This design was computed against an Hpt domain-containing protein from the Flameovirgaceae family, or possibly one domain of a longer protein. Hpt domains typically relay phosphate groups in bacterial signaling.

Target sequence: MNNVSEYFKSGLMNEKVVKSLMKIEDKTFISEIMEIFENQIPIYINEIELAYKENNLVRIREVLHKMKGSCGTIGANGMVEIIAEIRDFIISGNKLKMEDLEDLINRLELKFQETMKVIKILFNI

The binder is a small protein of 85 residues.

Starting design: MAEDFDFENADPVLLAAIRRAGRIIAEAVERTGEPPREALERYRETNESFPAILGQAKRGEDDLTEEEILELFVEAADEFLEELQ

Here is the predicted structure of the unmutated complex.
Amino acid sequence: MNNVSEYFKSGLMNEKVVKSLMKIEDKTFISEIMEIFENQIPIYINEIELAYKENNLVRIREVLHKMKGSCGTIGANGMVEIIAEIRDFIISGNKLKMEDLEDLINRLELKFQETMKVIKILFNI
Amino acid sequence: MAEDFDFENADPVLLAAIRRAGRIIAEAVERTGEPPREALERYRETNESFPAILGQAKRGEDDLTEEEILELFVEAADEFLEELQ
């Protein structure tokens, strides 16, 4: 299980949270929330991109808050860190360009793919 | 009161955690006839999974206090109880 401990040391997943979730005996519930998460994150990312094109900063913050909550619920710390960077980018509101947001979103998408791979290993899904 | 929490627009991962607690409470109320708040306290005292479920909700909505989250658990239980009628 050497690979498992590396996911915690890298900060991708919160060890305390993952261990807490593993104590929940209802495997159907765990599988259900992970499937909901897997389906929802791409929807949030698309909503952020669309709201940014519309210059709707309020909507961007609302979606970021929901996505942070979703990640927090399951212990996806690596994604929470990038979500915070996106929030800081939006709040700065200044000299940064659309390309910088696209770079952050690409990093989030890659982190999401990495996170889902690890979730499926950790919870036998 | 967790009146700012919008069940219809809530993050569905967070909502699933809240609704799981609500379902457990509602089933206990149906079996025993006790009020939902008493069933919540029994769930809290006797179920080893409760800290994990509470933790999910607290991490999912860090703007709410623990008491506000417990109110959401009761609200979800009330919705399930209405469905059983």
């Amino acid at each position: 299980m050497n690979n498992v401990s590396e996911y915690f040391k890298s900060g991708l997943m919160n060890e305390k949270v993952v261990k807490s979730l593993m104590k929940i005996e209802d495997k159907t519930f765990i599988s259900e929330i992970m499937e909901i998460f897997e389906n929802q994150i791409p929807i949030y990312i698309n909503e952020i991109e669309l709201a940014y094109k519309e210059n709707n900063l309020v909507r961007i913050r609302e979606v970021l808050h929901k996505m942070k909550g979703s990640c927090g619920t399951i212990g996806a710390n690596g994604m929470v860190e990038i979500i915070a960077e996106i929030r800081d980018f939006i709040i700065s509101g200044n000299k940064l360009k659309m390309e910088d947001l696209e770079d952050l979103i690409n990093r989030l998408e890659l982190k999401f793919q990495e996170t889902m791979k690890v979730i499926k290993i950790l919870f036998n899904i | 009161m967790a009146e700012d929490f919008d069940f219809e627009n809530a993050d569905p991962v967070l909502l699933a955690a809240i609704r799981r607690a609500g379902r457990i409470i509602a089933e206990a109320v149906e079996r025993t006839g006790e009020p939902p708040r008493e069933a919540l306290e029994r769930y809290r005292e006797t179920n080893e999974s409760f800290p994990a479920i509470l933790g999910q909700a607290k991490r999912g909505e860090d703007d709410l206090t623990e008491e506000e989250i417990l109110e959401l658990f009761v609200e979800a239980a009330d919705e399930f109880l209405e469905e059983l009628q």

In the starting model, two of the binder's helices and their neighboring loops lay against a helical face of the target. Val13 and Pro12 of the binder sat over a greasy patch that includes the target's Ile36 and Phe37, while the binder's Gln56 reached the target's Leu21, Phe29 and Thr73. Charged and polar contacts surrounded this patch: binder Arg20 formed a salt bridge with target Asp26, binder Glu61 a hydrogen bond with target His65, and binder Asp62 a salt bridge with target Lys68. Nothing here was tested in a lab; the structures and the effects on binding are all model predictions. Each step below changed one binder residue in the template, meaning the best design so far.

The first step was V13L, in the binder's first helix. Val13 packed against the target's Ile36, Phe37, Ser70 and Thr73. Tagged V13L, the binder was predicted to bind the target less readily, so the template stayed as it was. Leu13 kept all four contacts and added Ile33, but the binder's Asp11 lost its hydrogen bond to target Ser70. Valine probably filled this spot well enough that extra bulk had little to offer.

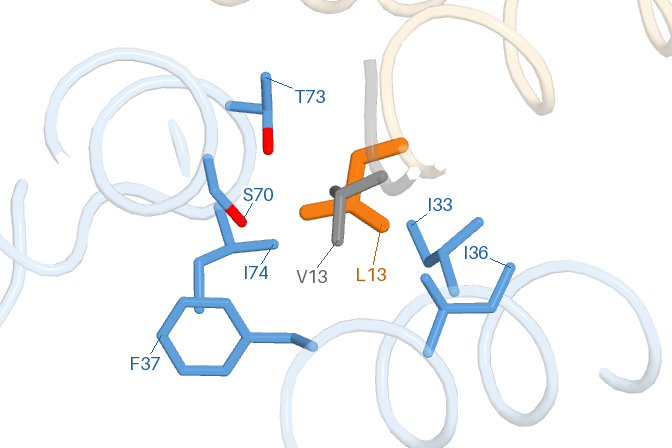
V13L in close-up, with the old side chain in gray, the new one in orange and target residues including Ile33, Ile36, Phe37 and Thr73 in blue. Here and below, any dashes link polar atoms that lie close in one sampled model; the text counts only contacts that most of the models share.

Next came G60N, at the end of the binder's third helix. Gly60 made only slight contact with the target's Gly69 and Thr73. G60N versus the template: weaker, by prediction, and the mutation was not kept. Yet Asn60 hydrogen-bonded to Thr73 and to the backbone of Gly69. The new contacts look favorable, so they don't explain the loss.

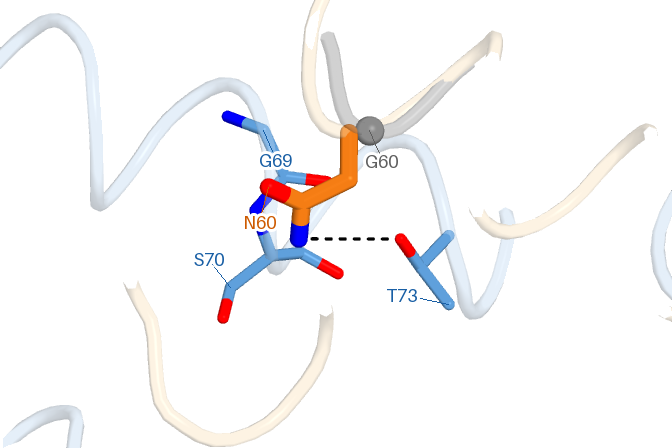
G60N in close-up, with the target's Gly69, Ser70 and Thr73.

R20L changed a residue farther along the first helix. Arg20 packed on the target's Phe29 and Asp26, and also formed the salt bridge with Asp26. The predicted effect of R20L on binding, judged against the template, was a large reduction, and Arg20 stayed. Leu20 packed on the target's Ile24, Phe29 and Ile33, but it carries no charge to pair with Asp26. That lost attraction is the likeliest reason, and the greasy contacts apparently didn't make up for it.

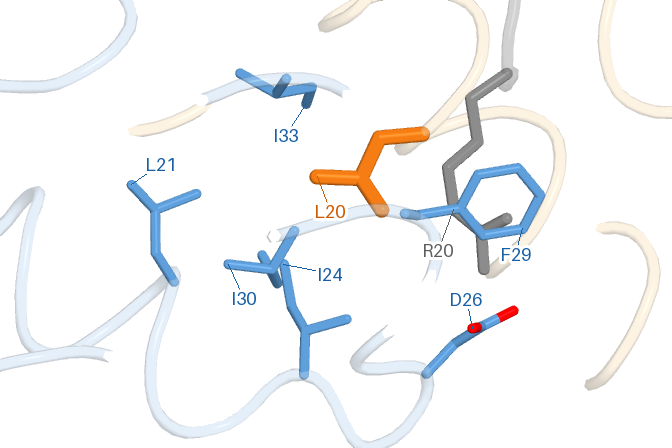
R20L in close-up, with target residues including Ile24, Asp26, Phe29 and Ile33.

At the loop before the first helix, the step was N9R. Asn9 held the target's Lys66 through a backbone hydrogen bond. Tagged N9R, the binder was predicted to bind the target about as before, so the template was unchanged. The backbone bond survived, and Arg9 gained a salt bridge with target Glu62 while sitting near the positive charges of target Arg59 and Lys66. Attraction and repulsion may roughly have canceled out.

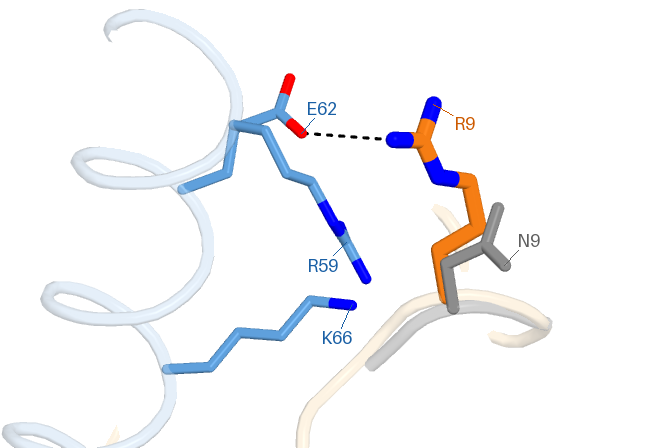
N9R in close-up, with the target's Arg59, Glu62 and Lys66.

L14N followed, next to Val13. Leu14 only grazed the target's Thr73. L14N versus the template: much weaker, by prediction, so leucine was retained. Asn14 grazed Thr73 in the same way, though the binder's Glu61 lost its hydrogen bond to target His65. The direct contacts explain little; swapping a greasy side chain for a polar one may have disturbed the binder itself.

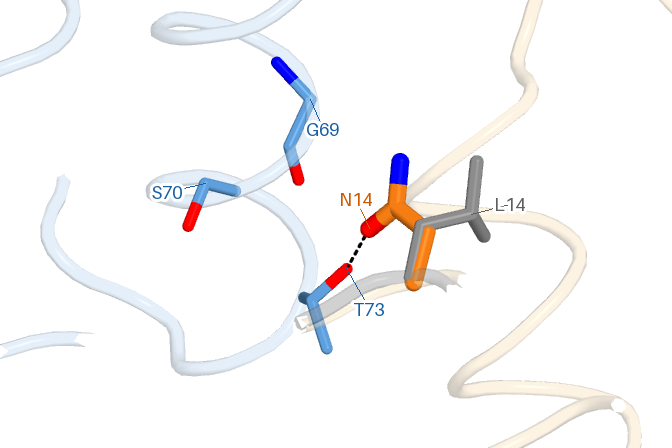
L14N in close-up, with the target's Gly69, Ser70 and Thr73.

P12G was tried at the start of the first helix, where Pro12 packed on the target's Ile36 and Gln40. The predicted effect on binding, judged against the template, was a reduction, and proline stayed. Gly12 made a backbone hydrogen bond to target Gln40 but no longer packed on Ile36. With no side chain, glycine probably gave up too much greasy surface.

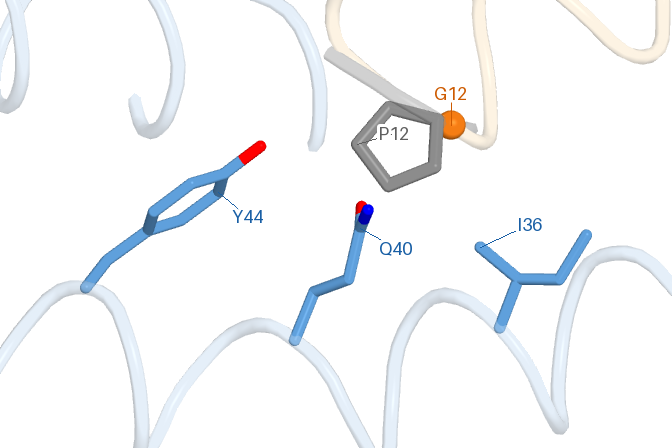
P12G in close-up, with the target's Ile36, Gln40 and Tyr44.

E61G removed the side chain that hydrogen-bonded to the target's His65. Tagged E61G, the binder was predicted to bind the target far less readily, and the mutation was dropped. The model did not settle on a reliable placement for this variant, so its new contacts can't be read. Still, glycine has no side chain with which to replace that hydrogen bond, a plausible source of the loss.

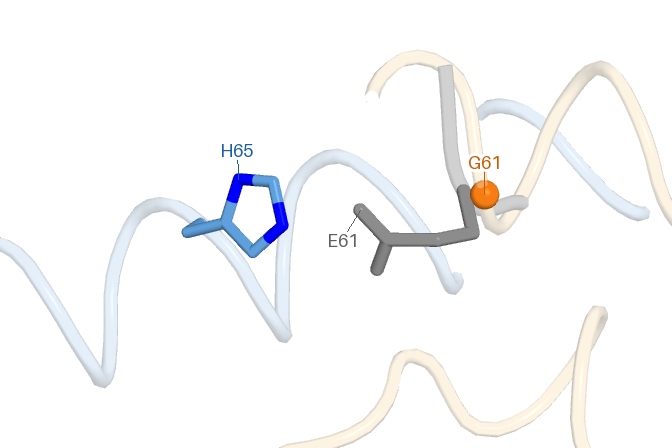
E61G in close-up, with the variant laid onto the earlier design's pose beside the target's His65.

With Q56L, attention moved to the third helix, where Gln56 packed on the target's Leu21, Phe29 and Thr73. Q56L versus the template: equivalent, by prediction, so glutamine remained. Leu56 packed on Leu21, Phe29 and Ile33 of the target, but the binder's Asp11 lost its hydrogen bonds to target Tyr44 and Ser70. Better greasy packing may have been offset by those polar losses.

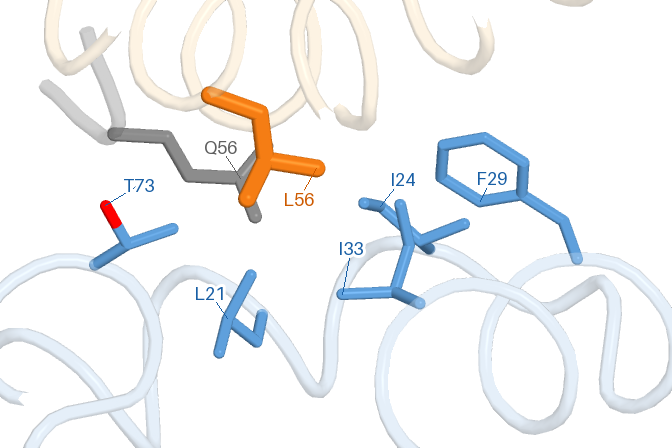
Q56L in close-up, with target residues including Leu21, Phe29, Ile33 and Thr73.

P12F returned to the proline that packed on the target's Ile36 and Gln40. The predicted effect of the mutation, judged against the template, was a large reduction, and Pro12 stayed again. This variant also lacked a dependable modeled placement, so no new contacts can be trusted. Phenylalanine is much bulkier than proline, and it may simply not have fitted.

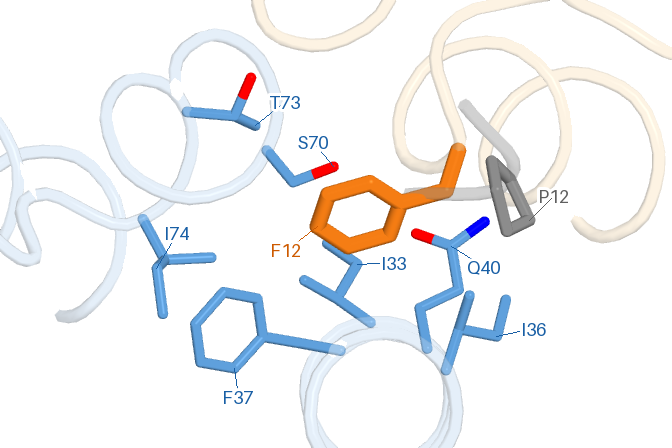
P12F in close-up, with target residues including Ile33, Ile36, Phe37 and Gln40.

Q56E kept nearly the same size at position 56, where glutamine touched the target's Leu21, Phe29 and Thr73, but added a negative charge. Tagged Q56E, the binder was predicted to bind the target far less readily, so the template did not change. Glu56 still packed on Leu21 and Thr73 and made a backbone hydrogen bond to Thr73, but it lost Phe29. Elsewhere, the binder's Arg20 lost its salt bridge with target Asp26. A charge beside this greasy surface was probably costly.

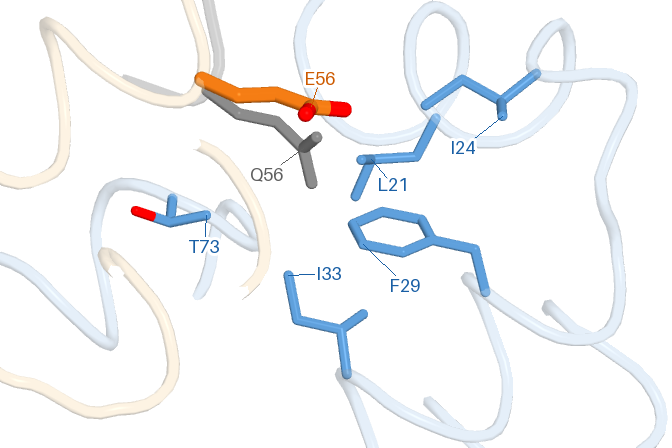
Q56E in close-up, with target residues including Leu21, Phe29, Ile33 and Thr73.

A17L enlarged a small residue in the first helix. Ala17 made only light contact with the target's Phe29. A17L versus the template: stronger, by prediction, and the mutation was carried forward in a new template. Leu17 packed firmly on Phe29, most likely because its larger greasy side chain covered more of that aromatic ring. In the same model, the binder's Gln56 gained a side-chain hydrogen bond to the backbone of target Val17.

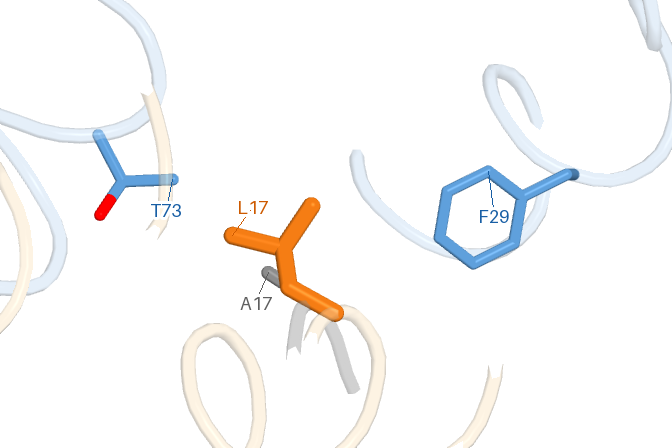
A17L in close-up, with the target's Phe29 and Thr73.

Q56A was then made on that template. Gln56 now packed on the target's Leu21, bonded to the backbone of Val17, and made a backbone hydrogen bond to Thr73. The predicted effect of Q56A on binding, judged against the template, was an improvement, so alanine joined Leu17 in the next template. Ala56 kept only the backbone bond to Thr73, while the binder's Arg59 gained side-chain hydrogen bonds to the backbones of target Gly72 and Thr73. A smaller side chain may have let the neighboring residues settle more closely.

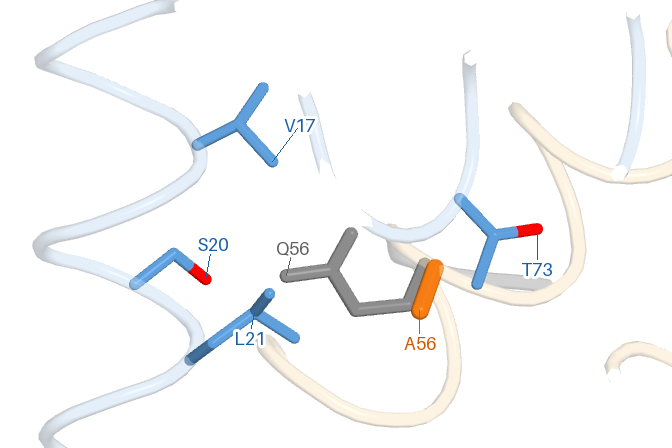
Q56A in close-up, with the target's Val17, Ser20, Leu21 and Thr73.

V13L was repeated on the updated template, where Val13 packed on the target's Ile33, Ile36, Phe37 and Thr73. Tagged V13L, the binder was predicted to bind the target as before, and valine stayed. Leu13 added Ser70, but the binder's Leu17 lost its contact with target Ile33. As in the first step, the extra bulk seemed to bring no net gain.

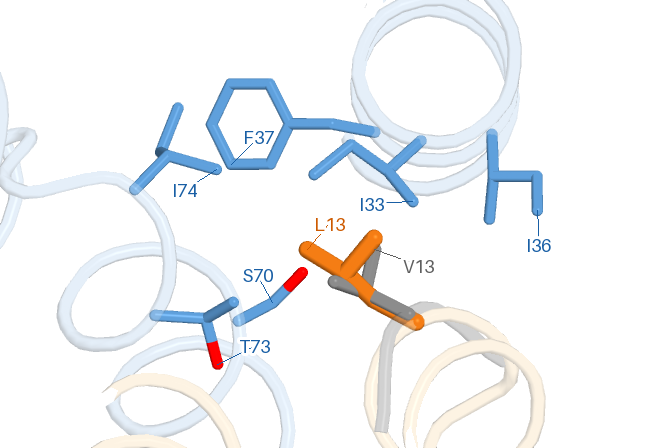
V13L on the updated template, with target residues including Ile33, Ile36, Phe37 and Ser70.

G60N also got a second look, with Gly60 still only lightly touching the target's Gly69 and Thr73. G60N versus the template: equivalent this time, by prediction, so glycine was kept. Asn60 made the same hydrogen bonds to Thr73 and the backbone of Gly69 as before. The contacts don't show why the mutation was better tolerated here.

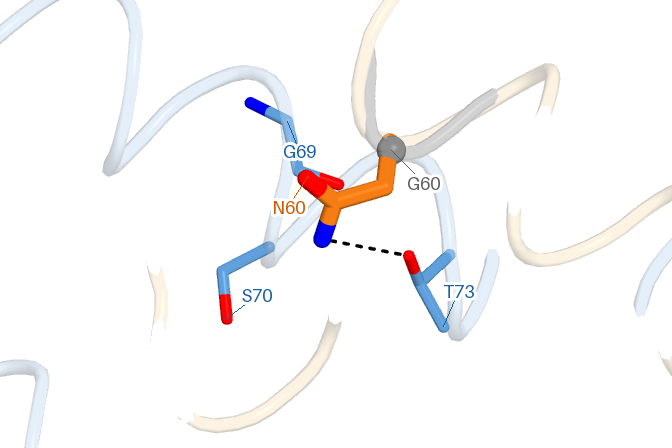
G60N on the updated template, with the target's Gly69, Ser70 and Thr73.

A56K put a long, positively charged side chain where Ala56 made only its backbone hydrogen bond to the target's Thr73. The predicted effect on binding, judged against the template, was a large reduction, and alanine remained. Lys56 hydrogen-bonded to target Ser20 and packed on Leu21 and Thr73, but binder residues Ser49 and Ala52 lost their contacts with target Glu25 and Ile24. Like the negative charge of Q56E, this positive one probably suited the greasy surroundings poorly.

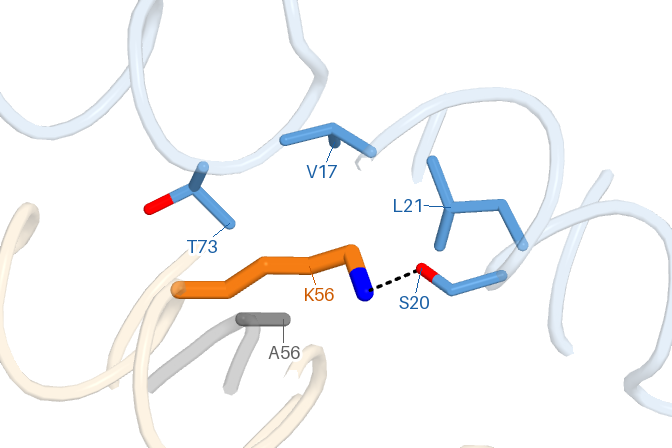
A56K in close-up, with the target's Val17, Ser20, Leu21 and Thr73.

E48P changed a loop residue with no steady contact to the target. Tagged E48P, the binder was predicted to bind the target about as well as before, so the template stood. Pro48 merely brushed the target's Glu25. A residue with so little contact probably had little to lose.

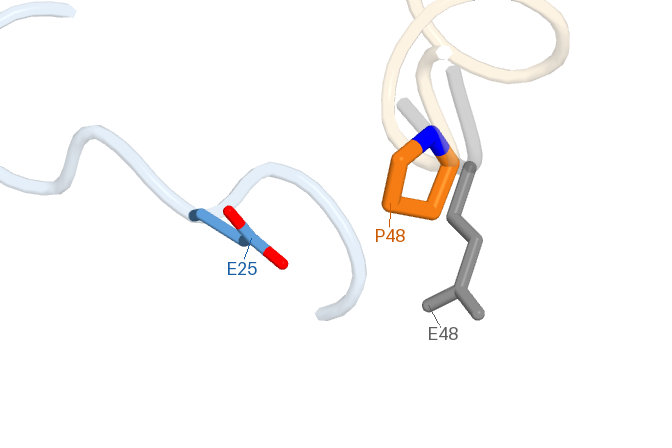
E48P in close-up, with the target's Glu25.

A16H replaced a small first-helix residue that lightly touched the target's Phe29, Ile33 and Ile36. A16H versus the template: equivalent, by prediction, and the mutation was not adopted. His16 packed on all three and also hydrogen-bonded to target Glu32. Placing a polar ring against greasy residues may have offset the added contacts.

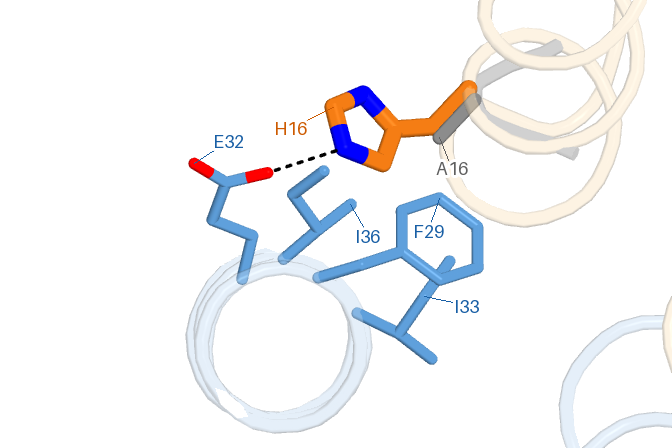
A16H in close-up, with the target's Phe29, Glu32, Ile33 and Ile36.

A56L tested a greasy side chain in place of Ala56, whose only contact was the backbone hydrogen bond to the target's Thr73. The predicted effect of the mutation, judged against the template, was a reduction, and alanine stayed. Leu56 kept that bond and packed on Leu21 and Thr73, but the binder's Ser49 lost its hydrogen bond to the backbone of target Glu25, and Ala52 lost Ile24. The larger side chain may have crowded its neighbors.

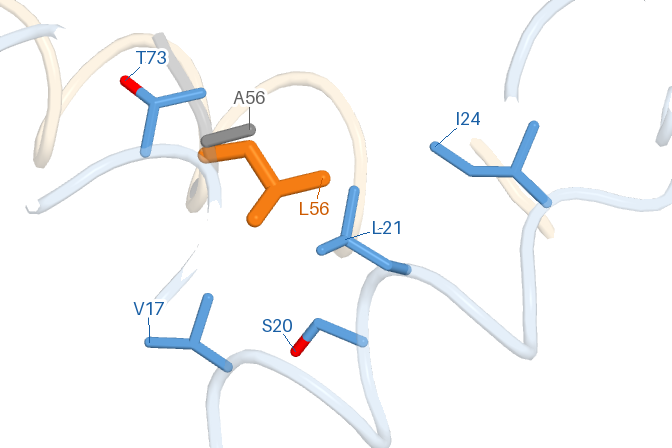
A56L in close-up, with target residues including Leu21, Ile24 and Thr73.

The best design overall was therefore the start plus A17L and Q56A, and its predicted gain over the starting design was large.

Final design: MAEDFDFENADPVLLALIRRAGRIIAEAVERTGEPPREALERYRETNESFPAILGAAKRGEDDLTEEEILELFVEAADEFLEELQ

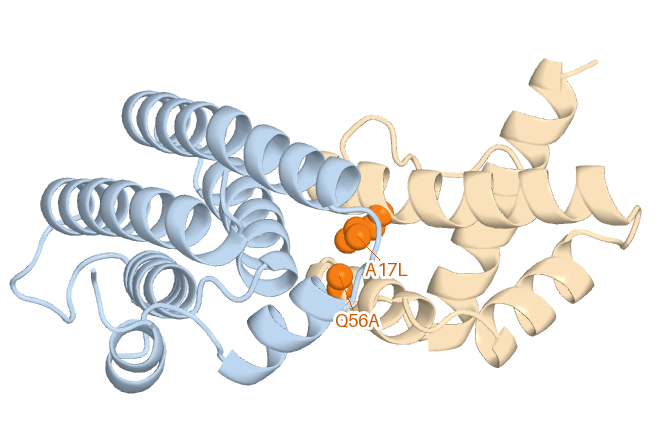
The whole final complex, with the target in pale blue, the binder in pale orange and the side chains that differ from the start, at positions 17 and 56, as orange spheres.

The predictions favor a binder that covers this target's greasy patch with side chains of carefully chosen size. Position 17 wants a leucine against target Phe29. Position 13 is well served by valine, since leucine never helped. Position 12 favors proline over both glycine and phenylalanine. Position 56 favors a small alanine: glutamine and leucine were weaker choices, and either charge was costly. Leucine at position 14 also seems important, although its contacts with the target don't show why.

Around the patch, polar partners matter. The predictions favor arginine at position 20, opposite target Asp26, and glutamate at position 61, beside target His65. Asp62 probably helps by pairing with target Lys68, but it was never varied. Positions 9, 16 and 48 tolerated the changes tried without gaining from them, and glycine at 60 remains the safer choice, since asparagine gave mixed results. Above all, the predictions advise against giving up the charge at 20 or the side chain at 61, placing a charge at 56, or assuming that more contacts mean tighter binding.